User: The target is a bacterial restriction endonuclease: MSALRDRGIVRSSNNPVADYTETLVSRVLGLSLESQSQAGYDARGTDGTRYQIKGRRLTPHNKSTQLSALRNLALRPFDTLAAVVYATDLSVLYGALIPIEVVAELSRFSTHSNSHIFLFRRNVLEDSRVTDITAALSAP

The starting antibody Fv is: VH: QVQLVQSGAEVKKPGSSVKVSCKAFGGSISELELSWVRQAPGQGLEWMGRIKPKFGQINYAQKFQGRVTLIADKSTNTAYMELSSLRSEDTAVYYCAGTDIFSSSGALDIWGQGTMVTVSS VL: DIQMTQSPSSLSASVGDRVTITCRASQGIRKNVAWYQQKPEKAPKSLIYAASNLQSGVPSRFSGSGSGTDFTLTISSLQPEDFATYYCQQTRLTPSTFGGGTKVEIK

Folding the sequences together gives this model.
Amino acid sequence: MSALRDRGIVRSSNNPVADYTETLVSRVLGLSLESQSQAGYDARGTDGTRYQIKGRRLTPHNKSTQLSALRNLALRPFDTLAAVVYATDLSVLYGALIPIEVVAELSRFSTHSNSHIFLFRRNVLEDSRVTDITAALSAP
Amino acid sequence: QVQLVQSGAEVKKPGSSVKVSCKAFGGSISELELSWVRQAPGQGLEWMGRIKPKFGQINYAQKFQGRVTLIADKSTNTAYMELSSLRSEDTAVYYCAGTDIFSSSGALDIWGQGTMVTVSS
Amino acid sequence: DIQMTQSPSSLSASVGDRVTITCRASQGIRKNVAWYQQKPEKAPKSLIYAASNLQSGVPSRFSGSGSGTDFTLTISSLQPEDFATYYCQQTRLTPSTFGGGTKVEIK
């Protein structure tokens, strides 16, 4: 078991990648985290934009880019998704801002999990409506 | 309510460069995605590239890669398109056009008036 | 890059006619099409977004339809102010691309 995984596990609550991603994205984009705004988003920009924030860490044993479940998209719980894919060592491989309508369009509804399944593959960045924030997230 | 106002017509010699400005009124360019679209006389619309000033993202059409530079100056609320190594076939009207930075459709709903650039002889 | 093939390249029509303009994408683009109207010496004006949604202030005689690769702009009863050139644009992938245009002329 790698030191990075052990350190991540030890330093985390129930979801250390999610906590890290919220902190990283909010710092880079200048967002205010919403601790009790349980209207289906994690942070808000100074312009009022509501952000859902999701991170996915790839490992040698699991290279899926599937993000955690997206529920109730028809209720428009957020305006944009900030999504990040990490390497095993938590270096940023790529990241994007994805309007909720694009999230809904590119996702599949799963009756098994009663949620939308969104695979954040690198080719999502080719969508002209998607904002590539990889460089911003990788800056010192 | 945002309006885009472009710089005036220009006449250029082959081999020179042109820099067209696009100033926003009634809103910040940081809240826009701005595209540059050109139209040669009697021809259709041609997408050149776009800039998302809020995020520093820039994309160019392959045809213009290496000759076009897109710039946003947030302090003057003005975007620029610079096209270098001009040729006679670069004679066109150059439009800046935009939409909300978080648009889900990608449609260009705000257009500048266009800037005629003539490259002669 | 996605090619947008627009047809016809021109047409002649009378006031009151139903006009249909088509665009075909070289690959599936779902509903990611916008339509524009351009009058001589003017900037384009957005008419339709996401294949079928009218922009604010656009008359209801304009409509859009289609999904996948085949898209249509329809003017149900042509008016004098509708004589113009119309463009489709795919907004699915970067670089974005326009159709070649359809000039609607008075008969």
């Amino acid at each position: 078991m790698s030191a990075l995984r052990d350190r991540g596990i030890v330093r985390s609550s129930n979801n250390p990648v999610a906590d890290y991603t919220e902190t990283l994205v909010s710092r880079v984009l200048g967002l205010s985290l919403e601790s009790q705004s349980q209207a289906g988003y994690d942070a808000r920009g100074t312009d009022g934009t509501r952000y859902q924030i999701k991170g996915r860490r790839l490992t040698p044993h699991n290279k899926s880019t599937q993000l955690s479940a997206l529920r109730n998209l028809a209720l428009r719980p957020f305006d944009t998704l900030a999504a990040v894919v990490y390497a095993t060592d938590l270096s940023v491989l790529y990241g994007a801002l994805i309007p909720i309508e694009v999230v809904a369009e590119l996702s599949r509804f799963s009756t098994h999990s009663n949620s939308h399944i969104f695979l954040f593959r690198r080719n999502v960045l080719e969508d002209s409506r998607v904002t590539d924030i990889t460089a911003a997230l990788s800056a010192p | 309510q945002v309006q885009l106002v472009q710089s005036g017509a220009e006449v250029k010699k082959p081999g020179s460069s042109v820099k067209v400005s696009c100033k926003a009124f009634g809103g910040s360019i940081s809240e826009l995605e701005l595209s540059w679209v050109r139209q040669a006389p009697g021809q259709g619309l041609e997408w050149m590239g776009r800039i998302k000033p809020k995020f520093g993202q820039i994309n160019y059409a392959q045809k213009f890669q290496g000759r076009v530079t897109l710039i946003a100056d947030k302090s003057t609320n003005t975007a620029y398109m610079e096209l270098s190594s001009l040729r006679s076939e670069d004679t066109a009207v150059y439009y800046c056009a935009g939409t909300d930075i978080f648009s889900s459709s990608g449609a260009l709903d705000i257009w500048g008036q266009g800037t005629m650039v003539t490259v002669s002889s | 890059d996605i090619q947008m093939t627009q047809s016809p390249s021109s047409l002649s029509a009378s006031v009151g006619d139903r006009v249909t303009i088509t665009c075909r994408a070289s690959q599936g683009i779902r509903k990611n099409v916008a339509w524009y109207q351009q009058k001589p010496e003017k900037a384009p004006k957005s008419l339709i977004y996401a294949a079928s949604n009218l922009q604010s202030g656009v008359p209801s005689r304009f409509s859009g339809s289609g999904s996948g690769t085949d898209f249509t702009l329809t003017i149900s009863s042509l008016q004098p102010e509708d004589f113009a050139t119309y463009y489709c644009q795919q907004t699915r992938l970067t670089p974005s691309t326009f159709g070649g245009g359809t000039k609607v002329e008075i008969k």

How does it sit?

Advisor: It centres on the target's E126 to D132 stretch, numbering each chain sequentially. VL CDR3 hydrogen-bonds to target E126 and S128, while VH CDR2 covers T131 and D132. On the flanks, VL CDR1 meets target E105, and VH CDR3 rests against target T49, T80 and E101. All structures and outcomes here are computed predictions about the interface, not measurements.

User: VH T99 has no steady contact; VH S104 touches target E101 and hydrogen-bonds through its backbone to R129. Would T99G+S104T hurt the binder's grip?

Advisor: Yes, predicted binding weakens. G99 stays uninvolved, while T104 adds target P99 but loses the R129 bond. Either mutation could be responsible.

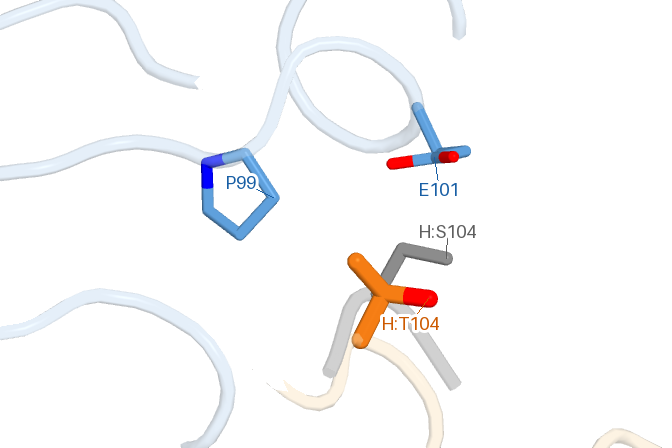
VH S104T beside target P99 and E101, with the old side chain gray, the new orange and the target blue. Throughout, dashed lines are the polar contacts of just the one model drawn; only those that persist from model to model count as bonds in the text.

User: VH E31 lies near like-charged target D47; VL R30 salt-bridges and hydrogen-bonds to target E105. Does E31N+R30A hurt binding?

Advisor: Yes, in the model it does. N31 finds no steady partner and A30 only grazes E105. Losing the salt bridge probably outweighs any relief from repulsion.

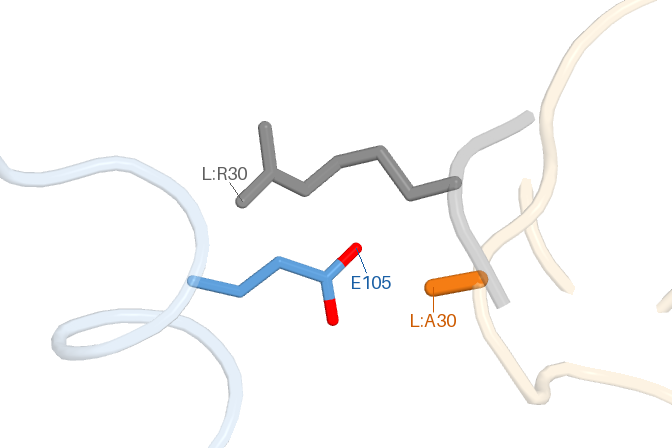
VL R30A beside target E105.

User: Categorise VH S104T alone, at target E101 and R129: affinity-enhancing, affinity-reducing or affinity-neutral.

Advisor: Affinity-reducing, as predicted. Threonine again gains target P99 and loses R129, while VH F102 leaves target T49 and T80, and VH K54 loses its D47 salt bridge. The added methyl may shift the loop unfavorably in this background.

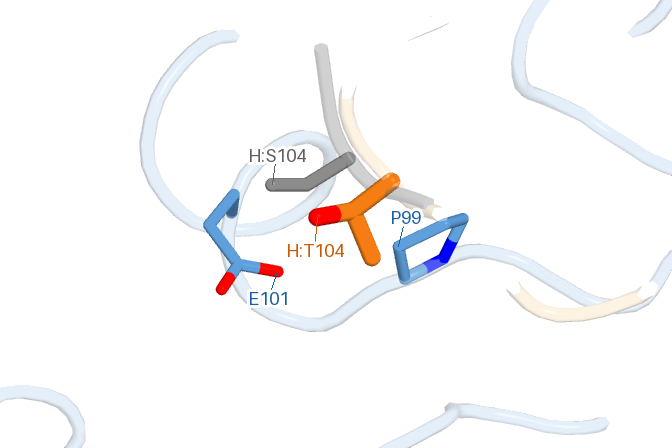
VH S104T beside target P99 and E101.

User: VL T94 pairs backbones with target E126. Statement: changing it alongside that serine, as VH S104Y+VL T94H, would impair recognition. True?

Advisor: True, predicted recognition falls sharply. No reliable binding arrangement emerges, so contacts cannot explain why.

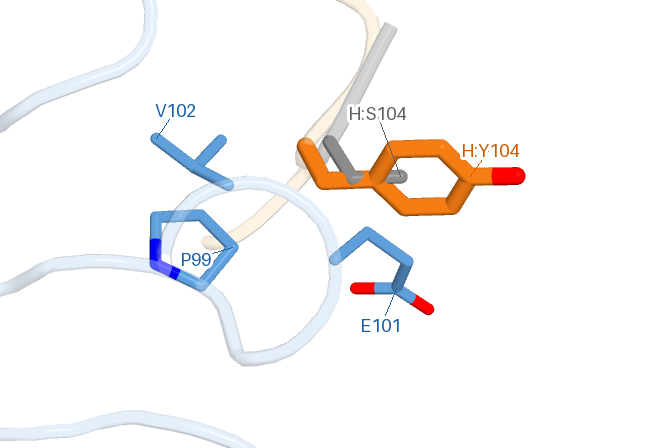
VH S104Y beside target P99, E101 and V102.

User: VL R92 salt-bridges target D127 and pairs backbones with S128. Would VL R92V+T94Y, also changing E126's partner, hurt the grip?

Advisor: Yes, modelled binding is much weaker, and the antibody's placement becomes uncertain. Lost charge or added bulk could contribute.

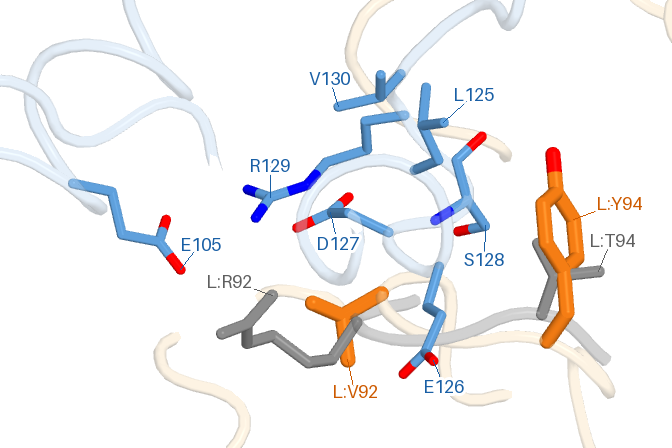
VL R92V+T94Y beside target E105 and L125 through V130.

User: Does VL R92Y alone, replacing target D127's partner, hurt binding?

Advisor: Yes, the predicted damage is large. No dependable complex forms, suggesting that arginine's charge matters on this acidic surface, despite nearby target R129.

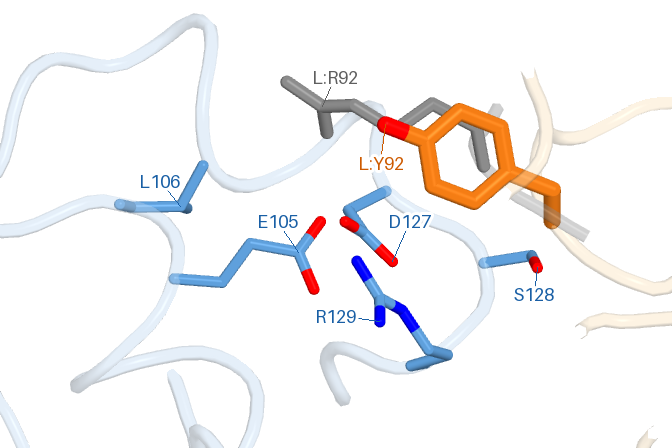
VL R92Y beside target E105, D127, S128 and R129.

User: VH Q57 rests on target T131 and D132, hydrogen-bonding to the latter's backbone. How would you categorise Q57R?

Advisor: Strongly affinity-reducing, by prediction. The docking is unresolved; arginine may be too long here, even beside an aspartate.

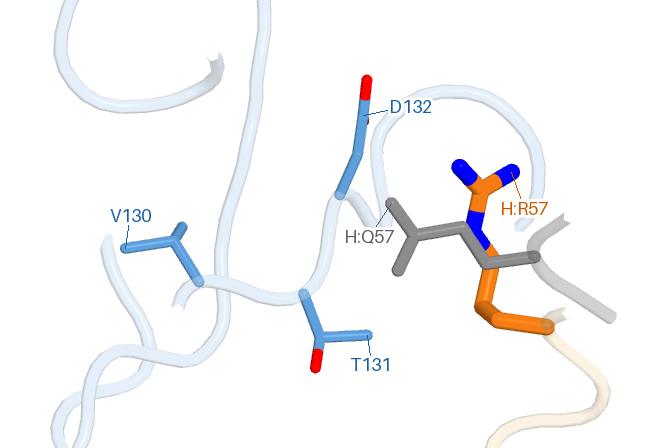
VH Q57R beside target V130, T131 and D132.

User: VH F102 contacts target T49 and T80; VL L93 contacts target E126. Statement: F102M+L93Y would impair recognition. True?

Advisor: True, computed recognition suffers greatly. With no trustworthy structure, neither mutation can be singled out.

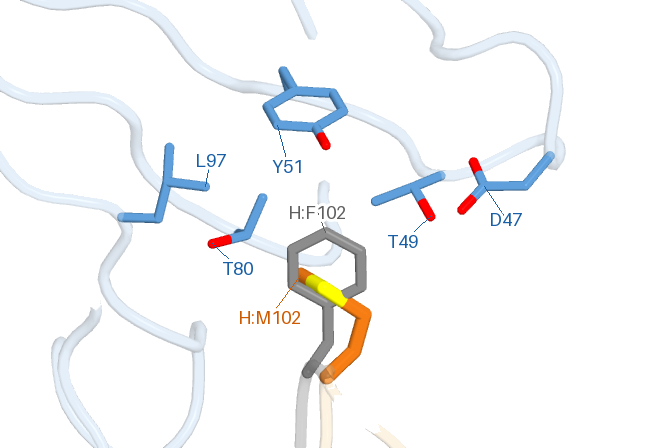
VH F102M beside target D47, T49, Y51, T80 and L97.

User: VL N32 hydrogen-bonds to target E105. Would N32Y hurt the grip?

Advisor: Yes, weaker binding is expected. Tyrosine bonds to both target E105 and R129, but VH S104 loses its hold on E101 and R129. The ring may gain contacts at that loop's expense.

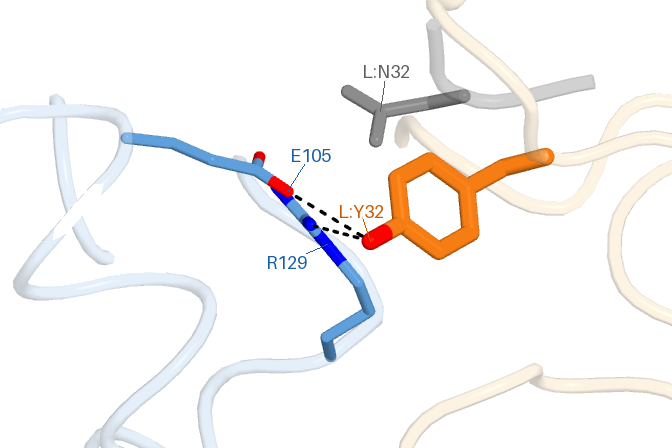
VL N32Y beside target E105 and R129.

User: VH S103 brushes target P99 and R129; VL L93 lies against target E126. Does S103F+L93Y hurt binding?

Advisor: Yes, severely in the prediction, which settles on no clear arrangement. Both mutants containing L93Y fare badly, but neither isolates it.

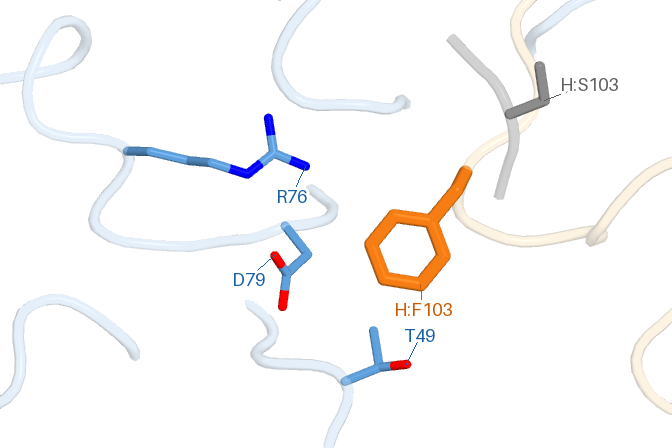
VH S103F beside target T49, R76 and D79.

User: Categorise VL T94L, at the backbone bond to target E126.

Advisor: Affinity-enhancing in the model, so this becomes the working design. Leucine keeps that bond and nestles against target S128, while VH R50 gains a bond to target V130's backbone. The longer nonpolar side chain probably improves the fit.

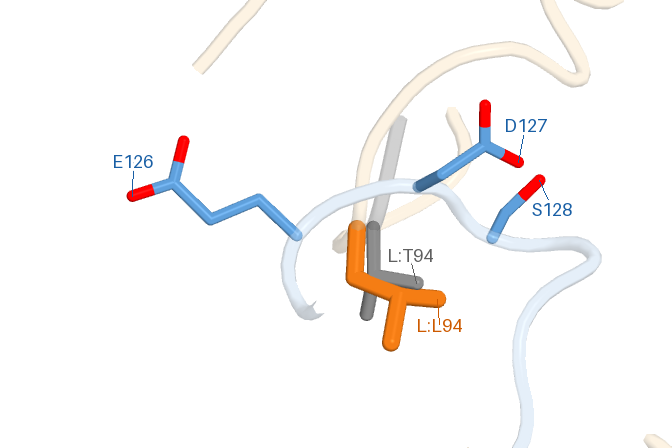
VL T94L beside target E126, D127 and S128.

User: VH S104 now contacts target P99, E101 and R129; VL R92 still bridges target D127. Statement: S104I+R92Y would impair recognition. True?

Advisor: True, predicted recognition is far poorer. I104 keeps the packing and Y92 the backbone pairing with target S128, but the R129 bond and D127 bridge vanish, as does VL N32's bond to target E105. Those polar losses probably contribute.

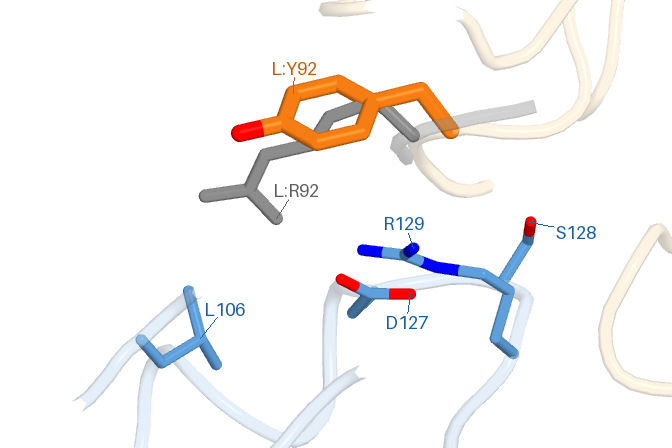
VL R92Y beside target L106, D127, S128 and R129.

User: VH E31 still faces target D47; VL T91's backbone bonds to target S128. Would E31K+T91V hurt the grip?

Advisor: No, predicted binding improves, and both mutations enter the working design. V91 keeps the bond, and K31 has no steady contact. Removing repulsion from D47 is a plausible, unproven reason.

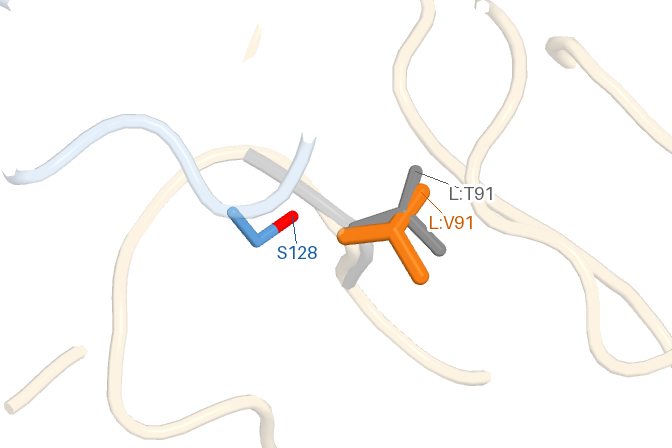
VL T91V beside target S128.

User: VH Q57 holds target T131 and D132, while VH S103 and S104 border target P99, E101 and R129. Does Q57H+S103Y+S104Y hurt binding?

Advisor: Yes, computed binding drops steeply. H57 keeps D132 but loses T131; Y103 reaches target R76 and D79; Y104 leans on P99 and R129 without the hydrogen bond. Despite the added contacts, adjacent tyrosines may strain the loop.

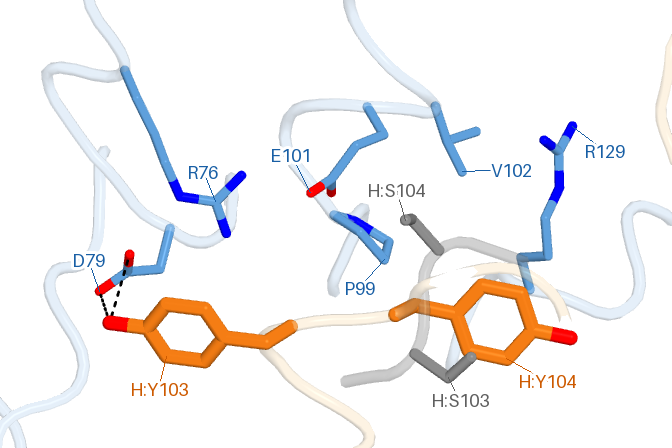
VH S103Y+S104Y beside target R76, D79, P99, E101 and R129.

User: Categorise VH Q57D+VL V91T, at the bonds to target D132 and S128 respectively.

Advisor: Affinity-neutral by prediction, leaving the working design unchanged. Both positions keep their contacts. This hints that VH E31K drives the earlier gain, although Q57D could mask a cost of reverting the valine.

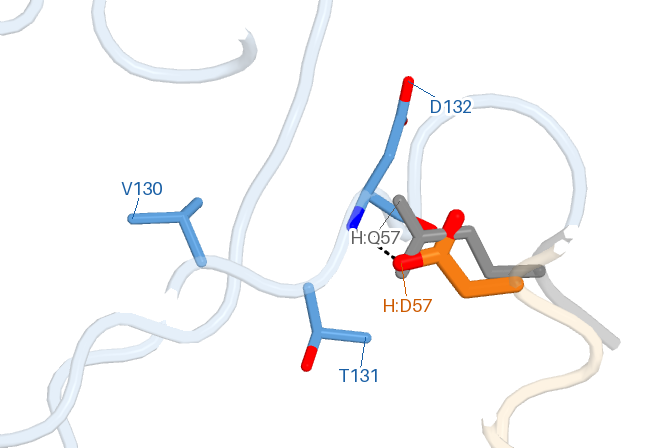
VH Q57D beside target V130, T131 and D132.

User: VH K54 currently lacks a steady partner, VH Q57 holds target T131 and D132, and VH S104 meets target E101 and R129. Statement: K54R+Q57A+S104T would impair recognition. True?

Advisor: Not true; modelled recognition improves, and all three carry forward. R54 bonds to target L29's backbone, A57 retains only glancing contact, and T104 rests on target P99. VL R92 gains a bridge to target E105 and a bond to S128. Since S104T alone is unfavorable in the starting design, its effect may depend on context, or its companions may outweigh it.

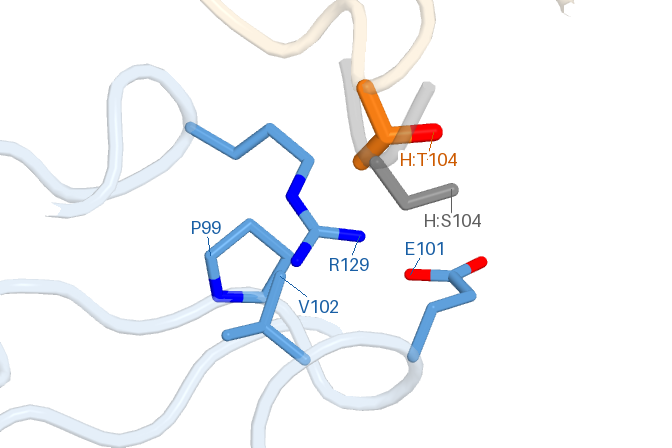
VH S104T beside target P99, E101, V102 and R129.

User: VH F102 now rests on target T49. Would F102H hurt the grip?

Advisor: No, the predicted grip improves, and the mutation is kept. Histidine preserves the packing and hydrogen-bonds to target D47 and T49. A polar ring apparently suits this polar patch better.

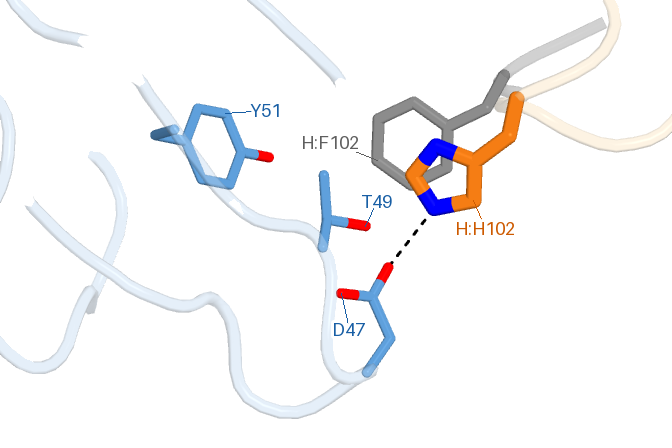
VH F102H beside target D47, T49 and Y51.

User: Which design is best overall?

Advisor: The one carrying VH E31K+K54R+Q57A+F102H+S104T and VL T91V+T94L, with a confidently modelled interface and far better predicted binding than the start: VH: QVQLVQSGAEVKKPGSSVKVSCKAFGGSISKLELSWVRQAPGQGLEWMGRIKPRFGAINYAQKFQGRVTLIADKSTNTAYMELSSLRSEDTAVYYCAGTDIHSTSGALDIWGQGTMVTVSS VL: DIQMTQSPSSLSASVGDRVTITCRASQGIRKNVAWYQQKPEKAPKSLIYAASNLQSGVPSRFSGSGSGTDFTLTISSLQPEDFATYYCQQVRLLPSTFGGGTKVEIK

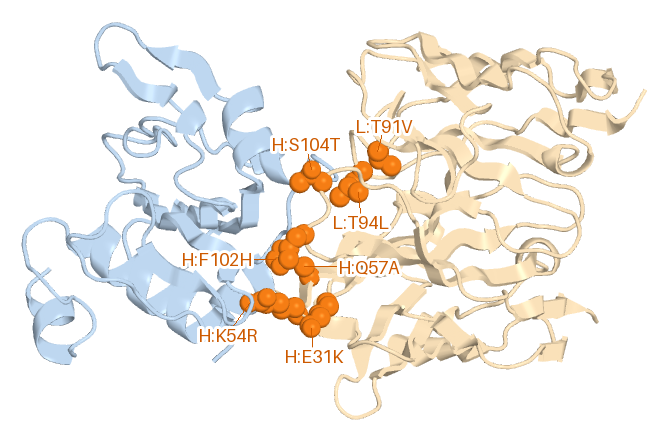
The final complex, with the target pale blue, the binder pale orange and mutated side chains as orange spheres.

User: What does this target want from a binder?

Advisor: The predictions favor backbone bonds from VL 91, 92 and 94 to target E126 and S128, with leucine at VL 94 adding packing. Arginines at VL 30 and 92 complement target E105. VH R50 and K52 hydrogen-bond along target S128 to T131, while aromatic VH F55 covers target L29, L97 and T131. VH 102 does best with a hydrogen-bonding ring, and VH 104 with a small side chain.

They disfavor tyrosine at VL 32 or 92 and arginine at VH 57. More tentatively, because the evidence comes from combined mutations, they argue against an acid at VH 31, losing VL R30, and bulky replacements at VH 103, VH 104 or VL 93.